Changing a minibinder against an XRE family transcriptional regulator

The target is an XRE family transcriptional regulator from Bacteroidales, possibly just one domain of it: MAEKKHQLTALGIAYEAVIKLGYTHSKLARLDSSINYPTLRNIRDGKKMKKATERFYLKLFFDLINKEYERRMTCGGDGAVSLLIVMKNILEAELK

The starting binder, our first parent, is: SEMLVLLEYLFENGGLSPETQRQIAGLARELRRVMEEKGMTQEQMDFAFRLLPAHLHSQRQKIKAMGLSEEEAREAGAAVIKATLRSNIGVLRQ

All structures and binding effects here are computed, not measured, and may be mistaken.

The first mutant combines A48V, L51E and L92A. Binder A48 grazes target L83 and V86, L51 rests on target I13, M87 and I90, and L92 on target S82, I85 and V86. It is a far poorer predicted binder, with no reliable pose, and is discarded. Placing a charge among nonpolar side chains is a likely cost, as is shortening L92.

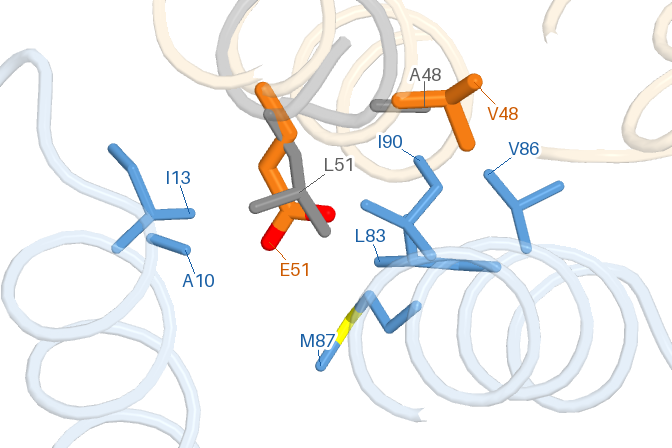
L51E and A48V, overlaid on the parent's pose near target I13, V86, M87 and I90, with old side chains gray, new ones orange and target residues blue. In every panel, a dashed line is a polar contact in that particular model; the text counts only contacts that most of the models share.

Next come Q44F, where the glutamine lies against target L83, and L51W, in the same nonpolar patch. Computed binding goes down sharply, so the parent stays. No dependable complex emerges; both replacements are hydrophobic, but their rings may be too bulky.

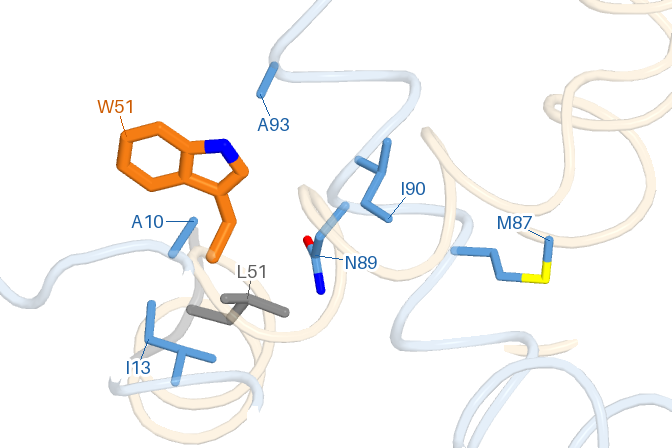
L51W beside target I13, M87 and I90.

R50K changes an arginine that forms a salt bridge with target E16, and V91Y a valine touching target I85 and N89. The pair is predicted to be tolerated, without gain, and is not kept. K50 lies on target I13 instead, while Y91 retains only N89. The E16 bridge therefore seems dispensable, at least with lysine here.

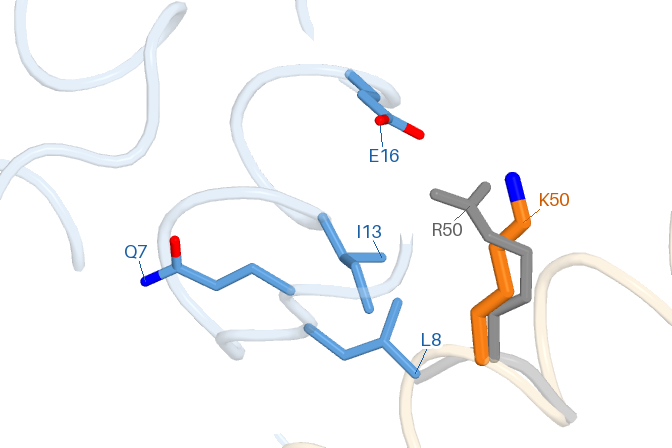
R50K near target I13 and E16.

Binder F47 spreads across target I13, E16, A17, K20, L83 and M87, and S58 hydrogen-bonds to target E94. With F47A and S58T, the design ranks much lower and is dropped. Its placement is uncertain, but alanine would plausibly leave the ring's broad footprint empty.

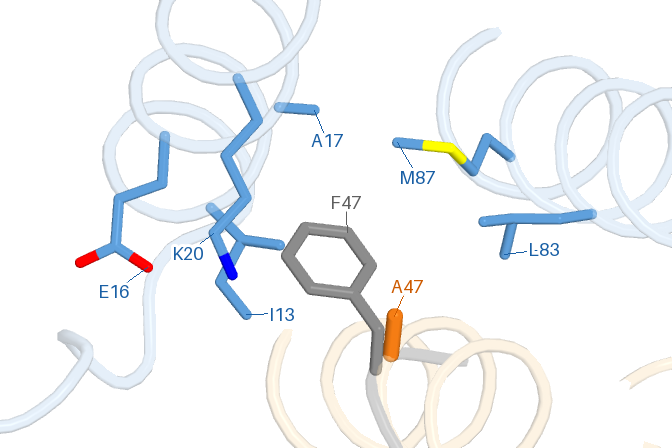
F47A facing target I13, A17, K20, L83 and M87.

K38A, A54V and L92R alter a lysine brushing target D78, G79 and S82, an alanine against target L8 and T9, and the leucine on target S82, I85 and V86. The mutant is predicted to bind far more weakly and is set aside. Without a trustworthy pose, we can only suspect crowding at 54 or a misplaced charge at 92.

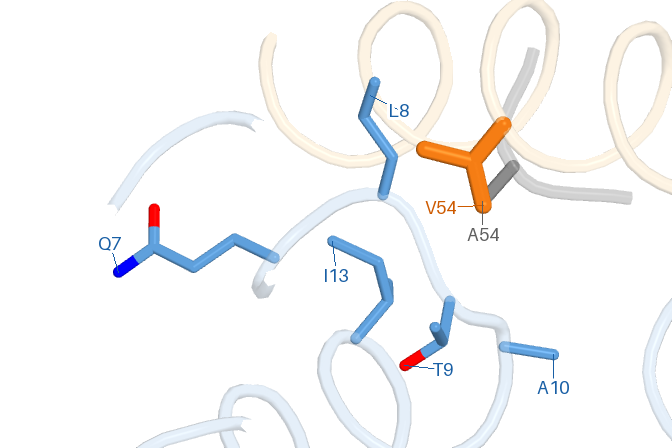
A54V on the parent's pose, near target L8, T9 and A10.

F47M revisits the broadly contacting phenylalanine, alongside L6F and E72A, whose original residues make no lasting target contact. This is a better predicted binder and becomes the parent. M47 holds target A17, K20, L83 and M87. Binder M35, L51 and N88 gain target V86, L91 and I90, respectively, while L92 loses I85. Flexible methionine may let the helices settle closer, though the other changes could contribute indirectly.

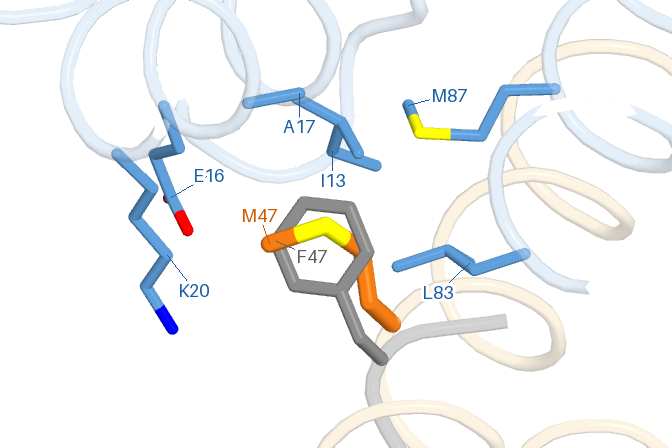
F47M among target A17, K20, L83 and M87.

Q44S shortens the glutamine now touching target G79 and L83, and R50I removes the partner of target E16. Together they are predicted to be highly damaging, and neither is kept. The complex cannot be modelled with confidence. Since lysine was tolerated at 50, losing a long, positive side chain may matter more than losing the bridge itself.

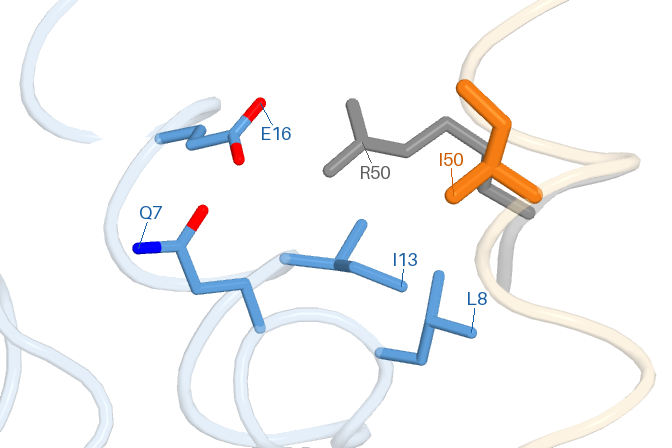
R50I overlaid on the parent's pose near target I13 and E16.

The next mutant carries M35V, H55Y and L92W. Binder M35 touches target V86, H55 lies on target I90, A93 and E94 and hydrogen-bonds to E94, and L92 meets target S82 and V86. Computed binding goes down steeply, leaving the parent in place. No convincing pose is found; the larger rings may not fit, and tyrosine could forfeit the hydrogen bond.

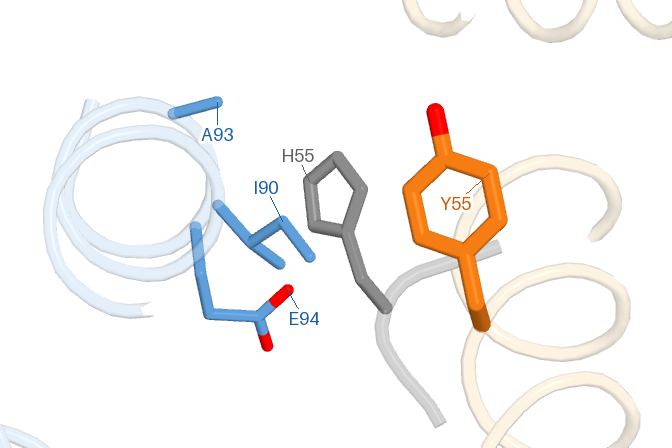
H55Y on the parent's pose, beside target I90, A93 and E94.

Q23E changes a residue with no regular target contact, while S58R replaces the serine bonded to target E94. The mutant is predicted to bind more tightly, and both changes are carried forward. R58 forms salt bridges with target E54 and E94, although binder M35 and L51 lose their recently gained contacts. A long, positive side chain reaching neighboring acids is the likeliest explanation.

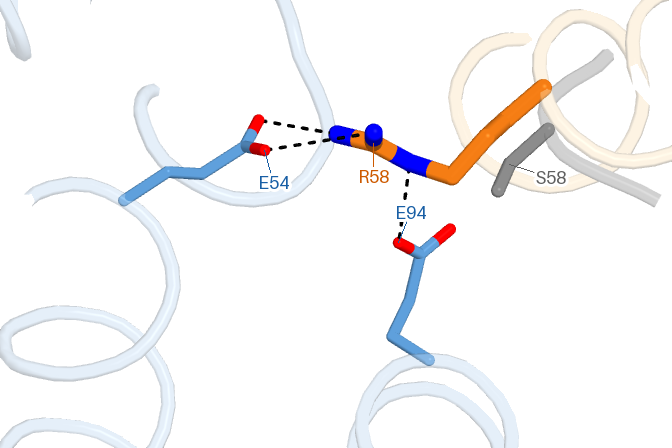
S58R with target E54 and E94.

Binder V5 skims target H6, the loop residue M40 covers target G79, S82 and L83, and L52 sits on target I90. Making V5I, M40Q and L52K gives a much poorer predicted binder, which is rejected. The pose is unreliable, but polar replacements at 40 and 52 probably weaken hydrophobic packing.

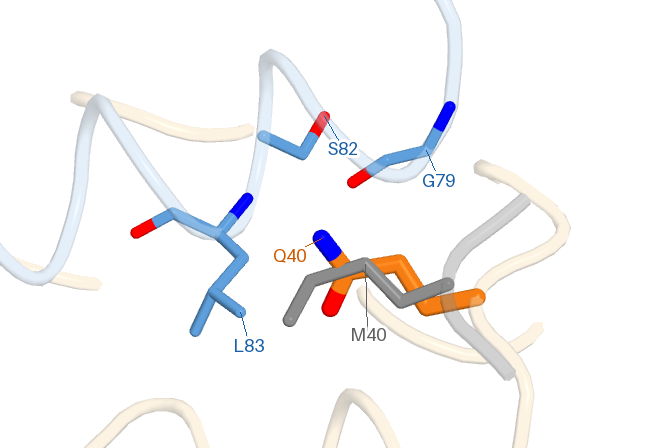
M40Q placed on the parent's pose near target G79, S82 and L83.

A54L enlarges the alanine now against target T9 and A10. It comes with N88V, replacing an asparagine that hydrogen-bonds to target N89 and touches I90. The mutant ranks far lower and is not retained. Again there is no credible pose. Position 54 may have little room, as A54V also hinted, and valine cannot make asparagine's side-chain hydrogen bond.

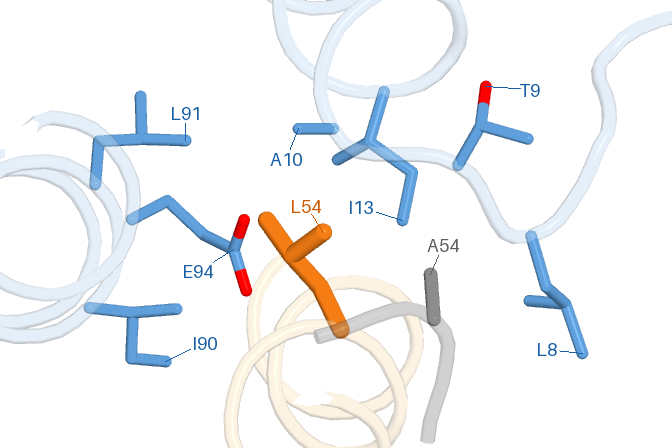
A54L near target L8, T9 and A10.

In E2M, V5A and A76K, only the old valine reaches the target, lightly, at H6. Computed binding is about unchanged, so the parent remains. None of the new residues contacts the target consistently, which fits the neutral result.

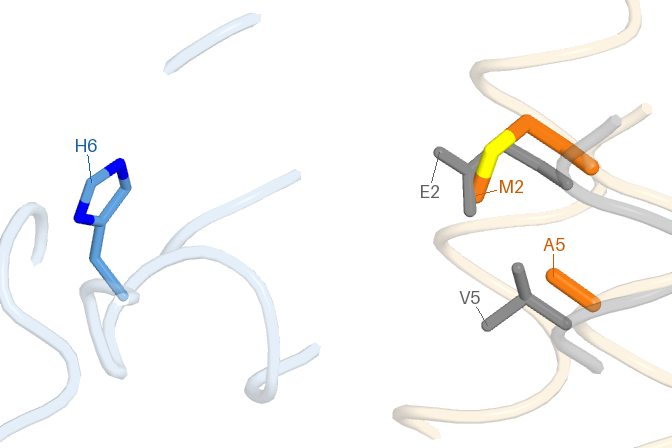
E2M and V5A with target H6.

V5A returns, again replacing the valine near target H6, with Q44D at the glutamine on target L83. The combination is predicted to be advantageous and is adopted. A5 grazes target K5 and D44 keeps L83, while binder M40 loses target G79 and M47 loses target M87. V5A's earlier neutral showing points tentatively toward Q44D, but these contacts do not explain the gain.

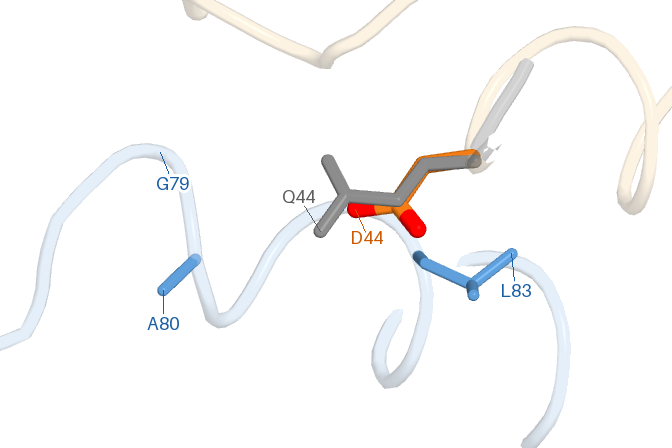
Q44D near target G79, A80 and L83.

R50I again removes the bridge to target E16, now with L51M at the leucine covering target A10, I13, M87 and I90. Much weaker binding is predicted, and the parent stands. I50 touches target K5, and M51 keeps its neighbors except A10. Binder D44 gains a bridge to target K20, but A54 and R58 move toward target L8, giving up target T9 and E54, respectively. The helix seems to sit less favorably, though either change could be responsible.

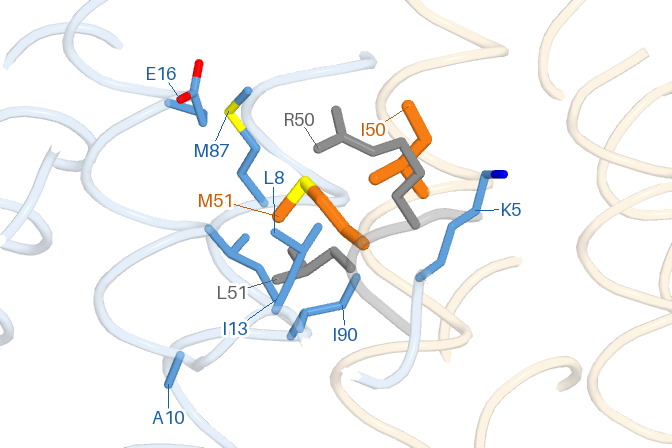
L51M and R50I with target K5, A10, I13, E16, M87 and I90.

G14F, P53G and A76K all replace residues without sustained target contacts. This mutant ranks higher and takes over as parent. The new residues make no steady contacts either, yet binder M47 regains target M87 and A54 gains target A10. Removing proline from the binder's third helix may improve its shape, although the change is not tested alone.

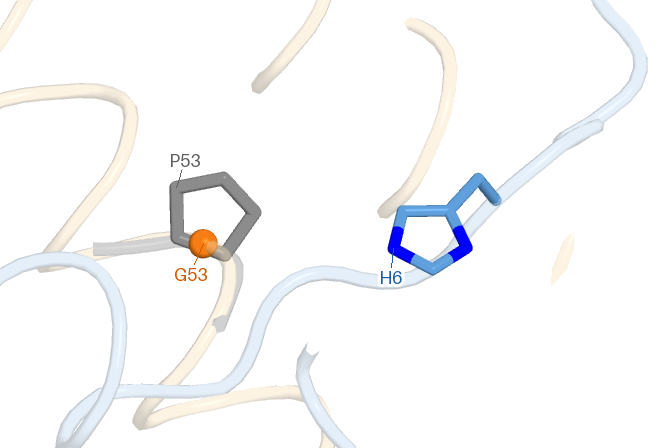
P53G, with target H6 shown.

Y9W changes a tyrosine with no stable target contact, M35V a methionine just reaching target V86, and M47E the methionine spanning target E16, A17, K20, L83 and M87. Predicted to be severely damaging, the set is discarded. W9 and V35 make no lasting contact, E47 keeps only L83, and binder R50 and A54 lose target I13 and A10. A carboxylate probably suits this largely nonpolar surface poorly, especially near target E16.

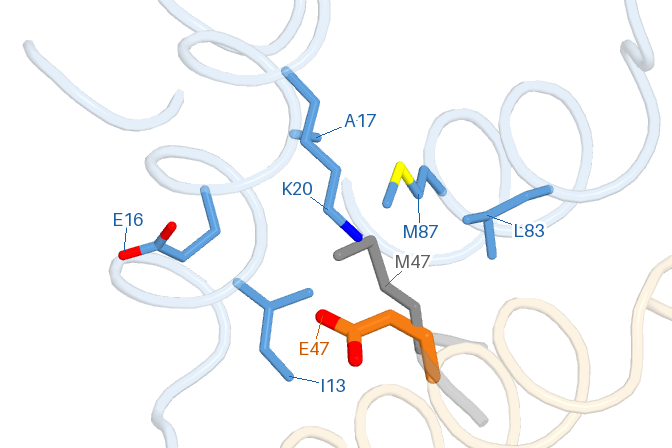
M47E near target E16, A17, K20, L83 and M87.

E12L replaces a residue with no persistent target contact, L51Y the leucine on target A10, I13, M87 and I90, and L92M the leucine on target S82, I85 and V86. Computed binding goes down a long way, and the parent is retained. The pose shifts: Y51 exchanges A10 and I90 for L83, and M92 loses I85. Despite some new contacts elsewhere, binder M47 leaves target A17 and K20, and binder E43 loses its bridge to K20. The tyrosine may be levering the helix out of place.

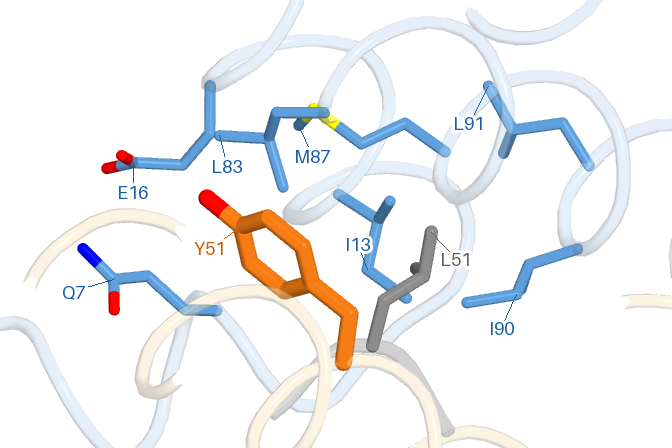
L51Y among target I13, L83, M87 and I90.

The best design carries V5A, L6F, G14F, Q23E, Q44D, F47M, P53G, S58R, E72A and A76K. It is a far better predicted binder than the start, with a confidently modelled interface: SEMLAFLEYLFENFGLSPETQREIAGLARELRRVMEEKGMTQEDMDMAFRLLGAHLHRQRQKIKAMGLSEEAAREKGAAVIKATLRSNIGVLRQ

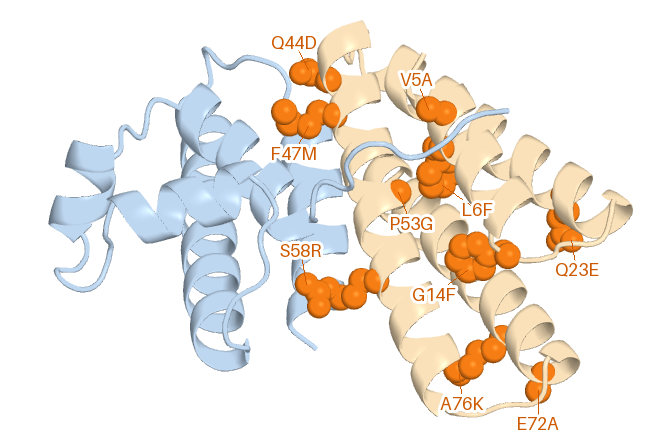
The final complex, with the target pale blue, the binder pale orange and side chains that differ from the start as orange spheres.

The predictions favor a binder whose third helix lays well-fitted nonpolar side chains on target I13, A17, L83, M87 and I90. That means methionine, or the starting phenylalanine, at binder position 47, leucines at 51 and 52, and a small alanine at 54 against target T9 and A10. Binder M40, V91 and L92 extend this cover over target S82, L83, I85 and V86.

Around that core, the favored polar pairings are binder E43 with target K20, R50 with target E16, H55 with target E94, R58 with target E54 and E94, and S87 and N88 with target N89. Lysine appears acceptable at 50, and aspartate at 44.

The predictions argue against alanine or glutamate at 47, isoleucine at 50, bulk at 54, polar replacements at 40 and 52, and replacing either L51 or L92. Every mutant includes several changes, so these preferences are inferences about each position, strongest where the pattern repeats.